User: I'm studying an antibody Fv modelled against a glutaredoxin family protein from Bacillaceae. Here are the sequences, heavy chain (HC) first in the antibody.
Target: MKKTLTLYGHDGCSFCVKAKGWLKENSIHYTMKDTTDEKNHQEFRQYNSPGVPLLVIKEQETQKEETIIGFTPERYTKALK
Starting antibody: VH: QVQLVQSGAEVKKPGSSVKVSCKASGGSLSNFAVSWVRQAPGQGLEWMGWIDPSFNMTNYAQKFQGRVIITADESSNTAYMELNSLKSEDTAVYYCAKSRPPEEVDGMMIFGTVLDIWGQGTMVTVSS VL: DIVLTQTPLSLPVSLGDQASISCRSSQSLLTSGGIYPVHWYLQKPGQSPKLLIYKVSNRDSGVPDRFSGSGSGTDFTLKISRVEAEDLGVYFCSQQSSTVSLTFGAGTKLELK

The two are predicted to dock like this:
């Protein structure tokens, strides 16, 4: 199943930096959306998240979305591996 | 210690706008978020929205979306709240309040929501 | 939207009494970090609100230890072990579960009998 990943966050957030590093280290393609950009911030608000990072996993065939709030290696491994 | 000093009381007519200022001292506005909270006479507290200049973020309560504009001018160390299309129900004391820094826990930075320093309030009266 | 329901709305006391104020939320306030973003403010007559307790049970600097907070899930409580005259006013609980969901309870007025 083809999935697209979007990561919402910013470089002032240490867990956002760690999430980006983990995705790069694991050769996982994703779109970074920096929440200090107004357009990205407006998109991010729709998810009603208590904080960053927020990973949105969209299944292309069904358009179904799944969200992962916050980053740990275990959390991302479970969701993406 | 940060202090917040607000502009003076205003009397407005229905349909007009008001812009309340909130000047910070003892700390830079670029380092903390500011919320705006109002209190109608004899009533409770109602959050209107916030601005976090550090992350270039603004958020508004749904009730006020489209009528409120919250801004910050870092050069004057001042935050502003503008409320448009005023009605008599908008008669209230308007407070600015500083948030504490966000926390990093359990894989996330949680947005700071503790309002630890409050301005003195600005009475806005809307009457015909 | 998350609704906070405070009880009672009015709490008449004598000085030296114990006081207990309840704040109930319409849904669980537990964050993924194990933190409840529930705070308590006191507004004395003619004054701005002032922070008392943050994150359920942490007293702000300068707040006397006669104030204590507790709770989890949907139910939170502020207690005052011995009410003093300076404690009179309106107590508000608050929560923020997201960047757009910050709400207050309606308030509890602590007043002399």
How does the starting design sit?

Reply: Mostly on its heavy chain, with residues numbered sequentially along each chain. In CDR-H2, HC F55 packs on target H10 and HC M57 on target H41. CDR-H3 does most of the work. HC E104 hydrogen-bonds to target S14 and packs on F15, HC D106 forms a salt bridge with target R75, and HC G107 pairs backbone to backbone with target F71. HC M108 lies on target I69 and G70, HC M109 on C13, and HC F111 on F44, P50 and G51. The light chain adds LC S98, against target N48. Both the structures and the effects we discuss are calculated, not measured by experiment. I'll call the best design so far "the parent".

User: I need a binder at least as good as the parent. Does the variant with HC M108->F, LC S97->L and LC V100->N clear that bar?

Reply: No, it is predicted to fall far short, so the parent stays. HC M108 packs on target I69 and G70, while LC S97 and LC V100 only graze P50, R45 and N48. The variant has no reliable modelled position, so its new contacts can't be read. One possible reason is that phenylalanine's rigid ring fits the I69/G70 surface less well than flexible methionine, but three mutations changed together.

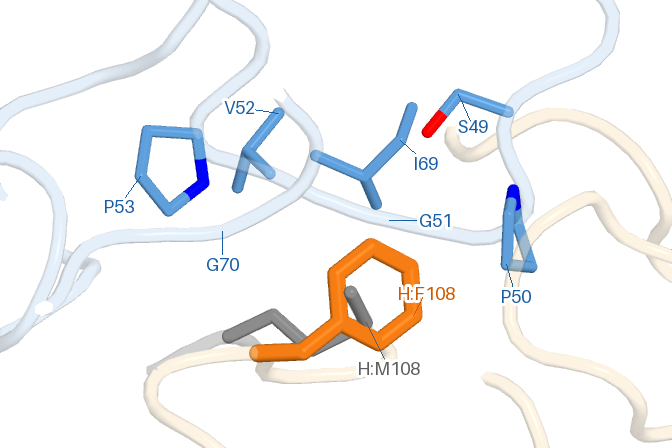
HC M108->F near target S49, P50, G51, V52, P53, I69 and G70, with the old side chain gray, the new one orange and the target blue. Each close-up shows one of several predicted models, with close polar atoms joined by dashes; some don't hold up in repeat predictions, and the text doesn't count them.

User: Would HC M108->I, LC S97->Q and LC V100->N tighten or loosen the grip on the target?

Reply: Tighten it, by prediction, and this variant becomes the parent. HC I108 still packs on target I69 and G70 and adds G51. LC Q97 makes only light contact with N48, S49 and P50. LC N100 gains a hydrogen bond from its side chain to the backbone of target R45, which valine cannot make. That new bond plausibly helps, though the step doesn't separate the three mutations.

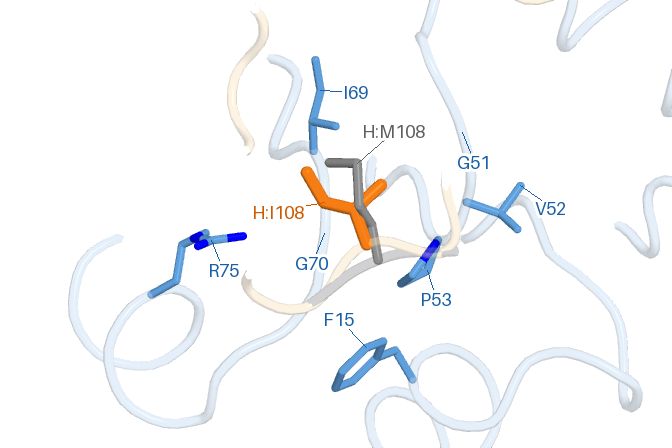
HC M108->I near target F15, G51, V52, P53, I69, G70 and R75.

User: Choose one label for HC N59->Q, HC E104->Y and LC S98->I together: beneficial, detrimental, or neutral.

Reply: Detrimental, and heavily so in the prediction; the parent is kept. In the parent, HC N59 hydrogen-bonds to target H41 and R45, HC E104 bonds to S14 and packs on F15, and LC S98 packs on N48. The variant can't be placed with confidence, so what replaces those contacts is unknown. Swapping the acid at HC 104 for a bulky, uncharged tyrosine may cost the S14 contact, but any of the three could be responsible.

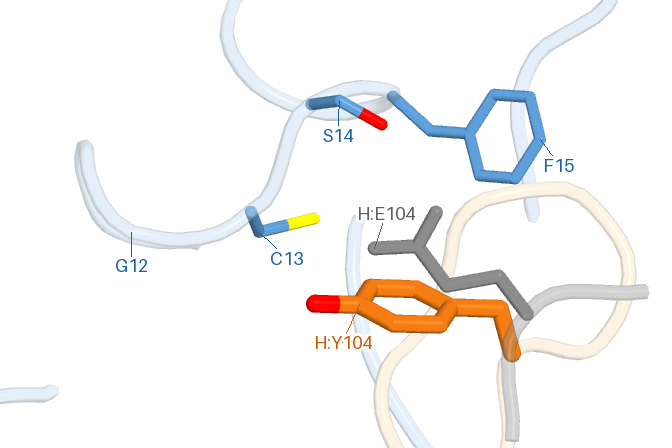
HC E104->Y, laid onto the earlier design's pose, near target G12, C13, S14 and F15.

User: Is HC F55->Y, on its own, likely to strengthen binding?

Reply: No, it is probably neutral, so the parent stays. The residue packs on target H10 before and after. Tyrosine keeps the aromatic ring, and its added hydroxyl finds no new partner in the model, which fits the lack of change.

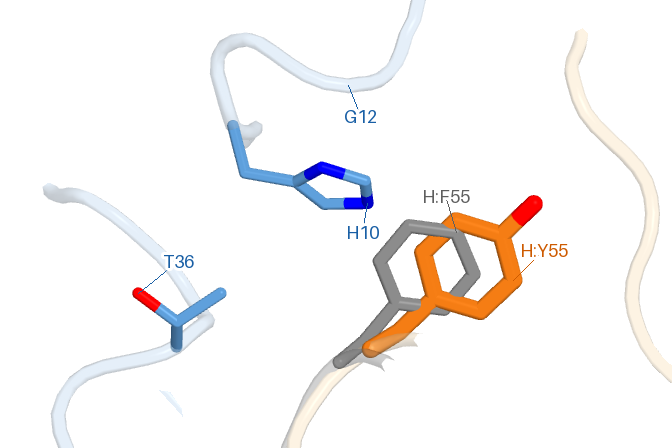
HC F55->Y near target H10, G12 and T36.

User: What is the net effect on binding when the parent is altered with HC M109->V, LC S32->N and LC N100->L?

Reply: A net loss in predicted binding, and the parent is retained. HC M109 packs on target H10, C13 and V52; the shorter valine keeps only C13, although its backbone pairing with V52 survives. LC N32 still packs on I69, as LC S32 does. LC L100 packs on R45 but gives up the hydrogen bond to that residue's backbone. Reduced reach at HC 109 and the lost polar contact at LC 100 are both plausible causes.

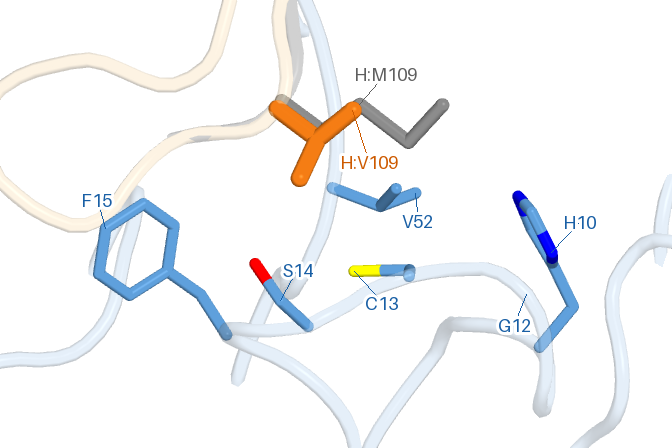
HC M109->V near target H10, G12, C13, S14, F15 and V52.

User: I need a binder at least as good as the parent. Does HC F111->Y clear that bar?

Reply: Yes, and it is predicted to surpass it, so it becomes the parent. HC F111 makes only light contact with target H10, P50 and V52. HC Y111 hydrogen-bonds to H10, pairs backbone to backbone with P50, and packs on G51 and V52. As the only mutation, it earns the credit: tyrosine keeps the ring and adds a hydroxyl, which likely suits a spot beside a polar histidine.

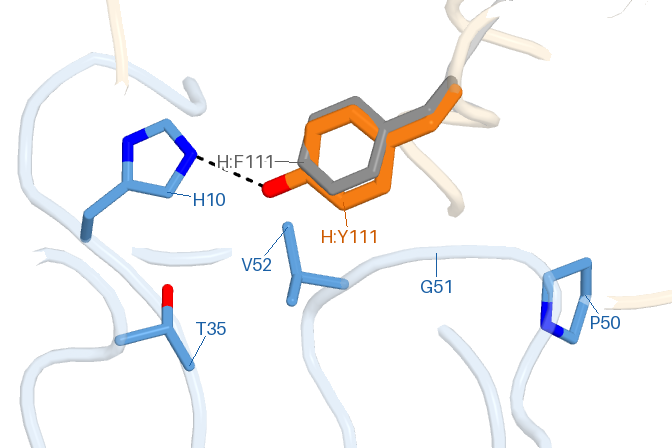
HC F111->Y near target H10, T35, P50, G51 and V52.

User: Would HC F55->Y, HC I108->L and LC S98->K tighten or loosen the grip?

Reply: Loosen it, by a wide predicted margin; the parent stands. HC Y55 still packs on target H10, and that mutation alone looked neutral earlier. HC L108 touches more than HC I108 did, adding P50 and V52 to G51, I69 and G70. LC K98 still packs on N48, but its neighbour LC T99 loses a backbone pairing with target S49. That loss may contribute, perhaps because the long, charged lysine disturbs the loop, yet it hardly explains so large a drop.

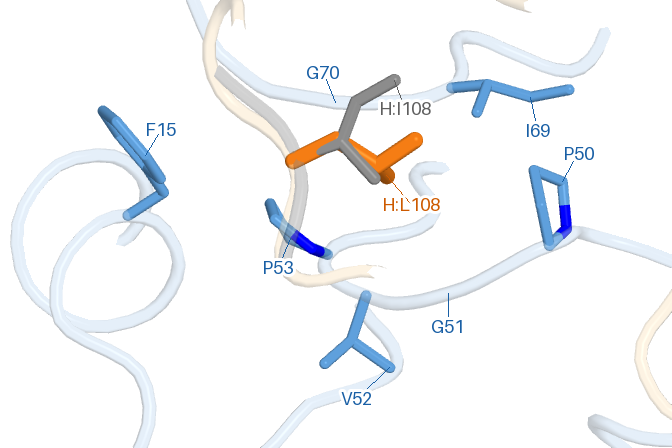
HC I108->L near target F15, P50, G51, V52, P53, I69 and G70.

User: Choose one label for HC G107->I: beneficial, detrimental, or neutral.

Reply: Detrimental, with a large predicted loss, so the parent is unchanged. HC G107 has no side chain and pairs through its backbone with target F71. The isoleucine variant has no trustworthy modelled position, so we can't see whether the pairing survives. Since this is a lone mutation, the loss belongs to it; the likely problem is bulk where glycine had none.

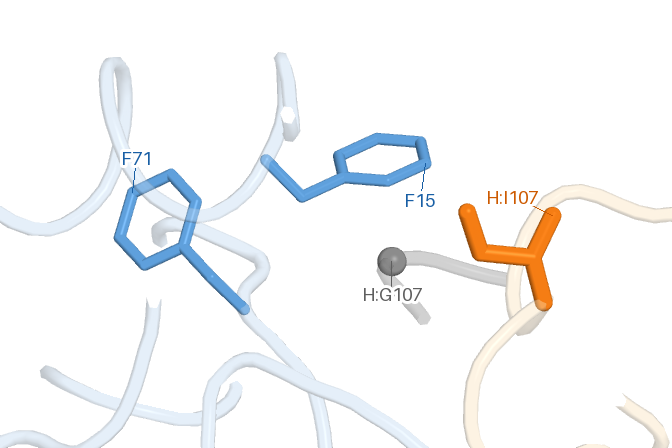
HC G107->I, laid onto the earlier design's pose, near target F15 and F71.

User: Is the combination of HC N59->R, HC G107->S and LC N100->G likely to strengthen binding?

Reply: No, it probably weakens it greatly, and the parent is kept. HC N59 bonds to target H41; HC R59 bonds instead to the backbone of N48 and packs on N48, S49 and P50. HC S107 keeps the backbone pairing with F71 and packs on G70 and F71. LC G100 loses the asparagine's bonds to R45 and N48. Nearby, HC D106 loses both its salt bridge and its backbone hydrogen bond to R75. The combined loss of polar contacts probably outweighs the gains, but no single mutation can be blamed.

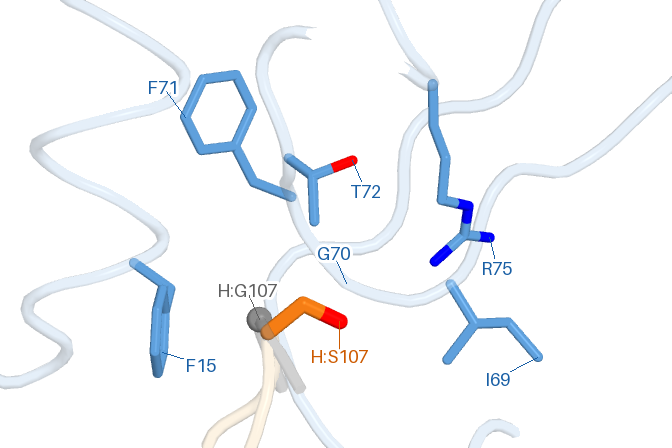
HC G107->S near target F15, I69, G70, F71, T72 and R75.

User: What is the net effect when the parent takes on HC F55->D, HC E104->L and LC S32->L?

Reply: A net loss in modelled binding, and a large one, so the parent remains. HC F55 packs on target H10, HC E104 bonds to S14 and packs on F15, and LC S32 just grazes I69. The new contacts can't be read, because the variant isn't placed reliably. Leucine's side chain can't hydrogen-bond to S14, a likely cost, but HC D55 also replaces an aromatic ring with a small acid.

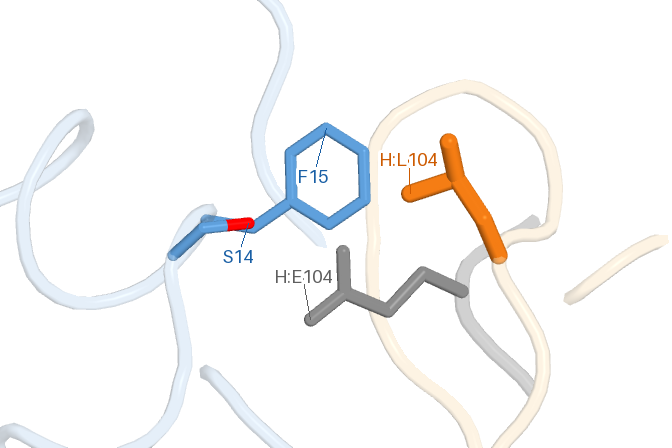
HC E104->L, laid onto the earlier design's pose, near target S14 and F15.

User: I need a binder at least as good as the parent. Does LC S32->E clear that bar?

Reply: Yes, it is predicted to match it, though without a gain the parent stays as it is. LC S32 lightly touches target I69, and the longer glutamate packs on it more fully. Its charge finds no partner in the model, which may be why the extra contact brings no benefit.

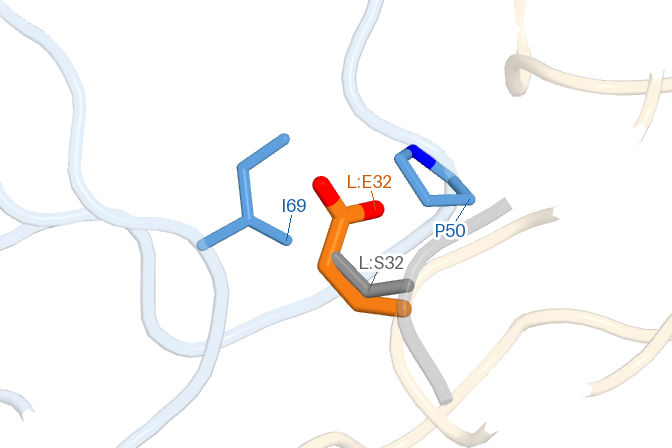
LC S32->E near target P50 and I69.

User: Would HC P53->R, HC F55->Y and LC T99->V tighten or loosen the grip?

Reply: Tighten it, by prediction, and this becomes the parent. HC 53 has no steady target contact before or after, and HC Y55 still packs on target H10. LC V99 keeps the backbone pairing with S49 and now packs on F44 and R45. Elsewhere, HC N56 packs on T36, and the backbone of HC T58 bonds to R45. Valine's greasier side chain plausibly suits F44, but the mutations came together, so the credit is shared.

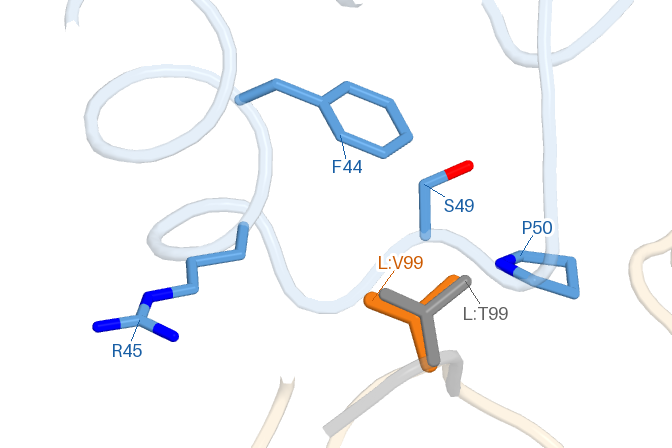
LC T99->V near target F44, R45, S49 and P50.

User: Choose one label for HC V105->I, HC M109->L and LC S32->E together: beneficial, detrimental, or neutral.

Reply: Neutral, as computed, so the parent carries on. HC V105 only brushes target F15, and HC I105 has no steady contact. HC L109 gives up H10 but keeps C13, V52 and the backbone pairing with V52. LC E32 lightly touches R75. Leucine is close to methionine in size and greasiness, which may be why little changes.

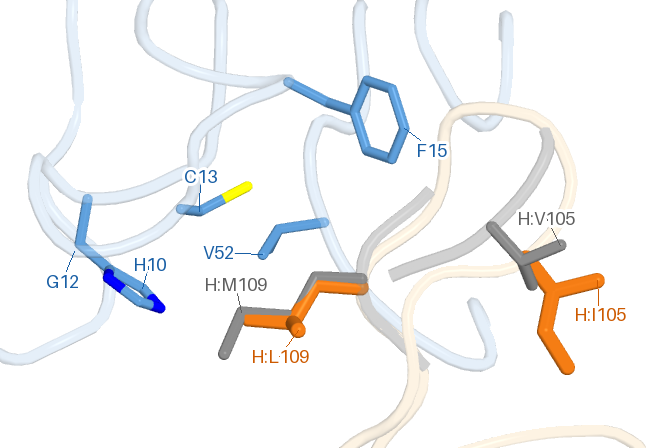
HC M109->L and HC V105->I near target H10, G12, C13, F15 and V52.

User: Is the set HC T58->V, HC D106->N and LC S32->E likely to strengthen binding?

Reply: Yes, likely, according to the prediction, and it becomes the parent. HC V58 keeps its backbone hydrogen bond to target R45. HC N106 keeps the backbone bond to R75 but loses aspartate's salt bridge, since asparagine carries no charge. LC E32 packs on I69. The contacts don't explain the gain: a salt bridge disappears and little replaces it. They do suggest that the backbone bond at HC 106 can serve without the charge.

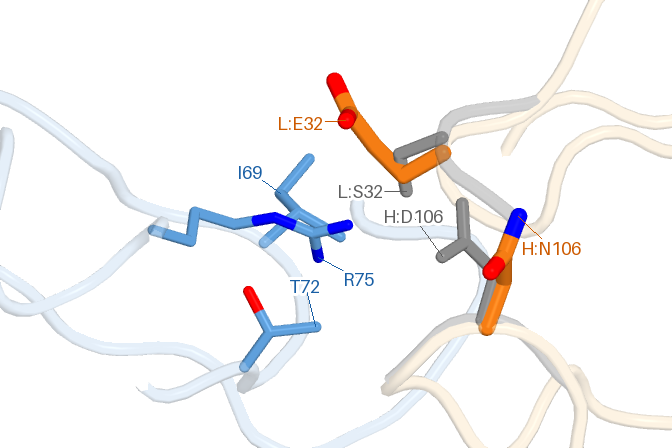
HC D106->N and LC S32->E near target I69, T72 and R75.

User: What is the net effect when the parent is altered with HC M109->L, HC I110->L and LC Y36->T?

Reply: A net loss in predicted binding; the parent is kept. HC L109 again loses target H10 while holding C13 and V52, a swap that sat in a neutral combination before. HC I110 barely meets P50 and G51, whereas HC L110 packs on P50. LC 36 has no steady target contact either way. The contacts don't account for the drop. HC I110->L or LC Y36->T may disturb the antibody's own loops, but that is a guess.

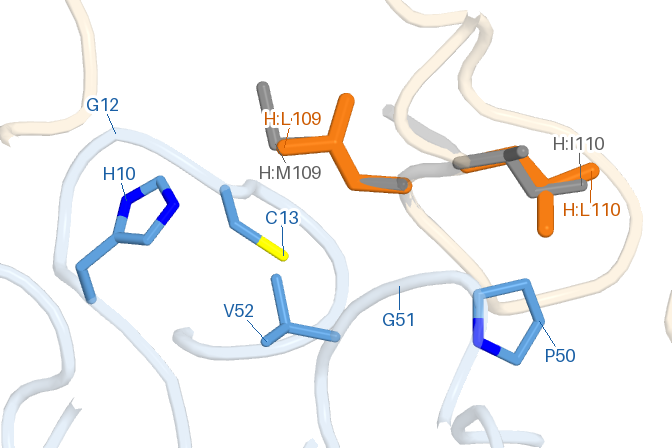
HC M109->L and HC I110->L near target H10, G12, C13, P50, G51 and V52.

User: I need a binder at least as good as the parent. Does HC Y55->M, HC E104->Y and HC G107->H clear that bar?

Reply: No, it is expected to fall far short, and the parent stays. HC M55 still packs on target H10. HC E104 bonds to S14's side chain and backbone and packs on F15; HC Y104 bonds to the backbones of G12 and S14 and packs on S14 and F15. HC H107 packs on F15 and T72 and keeps the pairing with F71. Elsewhere, HC N56 loses T36 and LC E32 loses I69. Crowding from two large side chains near F15 is a plausible cause, though the three mutations can't be separated.

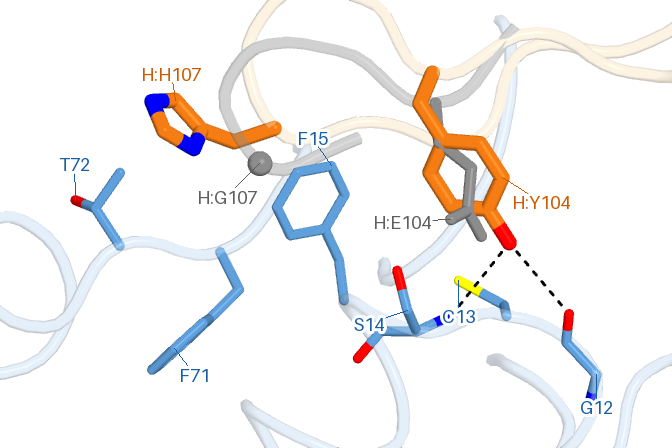
HC E104->Y and HC G107->H near target G12, C13, S14, F15, F71 and T72.

User: So which design comes out on top?

Reply: The one with HC T58->V, HC D106->N and LC S32->E, built on the earlier gains. It is predicted to be far better than the starting design.
Final antibody: VH: QVQLVQSGAEVKKPGSSVKVSCKASGGSLSNFAVSWVRQAPGQGLEWMGWIDRSYNMVNYAQKFQGRVIITADESSNTAYMELNSLKSEDTAVYYCAKSRPPEEVNGIMIYGTVLDIWGQGTMVTVSS VL: DIVLTQTPLSLPVSLGDQASISCRSSQSLLTEGGIYPVHWYLQKPGQSPKLLIYKVSNRDSGVPDRFSGSGSGTDFTLKISRVEAEDLGVYFCSQQQSVNSLTFGAGTKLELK

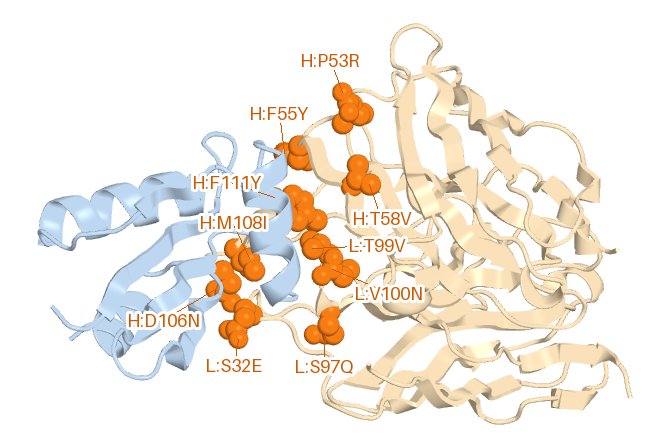
The whole final complex, with the target pale blue, the binder pale orange, and the side chains that differ from the start shown as orange spheres.

User: What does this target want from a binder?

Reply: The predictions favor a heavy-chain loop that fits closely, supported by a polar light-chain edge. The clearest lessons come from single mutations: tyrosine at HC 111, to meet target H10, and glycine at HC 107, beside F71, where isoleucine fares badly. Serine and histidine at HC 107 also sit in poor combinations, even with the backbone pairing intact.

Other lessons are less certain because mutations came together. At HC 104, keep the acid facing S14; tyrosine and leucine appear only in much weaker variants. At HC 108, isoleucine looks best against I69 and G70, while phenylalanine and leucine accompany large losses. HC 109 wants a long, greasy side chain for C13 and V52: methionine is safe, leucine seems tolerable, and shorter valine is doubtful. HC 55 accepts phenylalanine or tyrosine equally against H10. At HC 59, asparagine facing H41 is the safer choice, as glutamine and arginine both come with large losses.

On the light chain, asparagine at LC 100 can bond to R45, and valine at LC 99 can pack on F44. Small serine at LC 98 is safer than isoleucine or lysine. LC 32 tolerates glutamate. Avoid bulk at HC 107, and don't count contacts alone: one variant touched more of the target at HC 108 and still fell far behind, while another lost a salt bridge to R75 and came out ahead. Whether any of these designs truly binds remains unknown.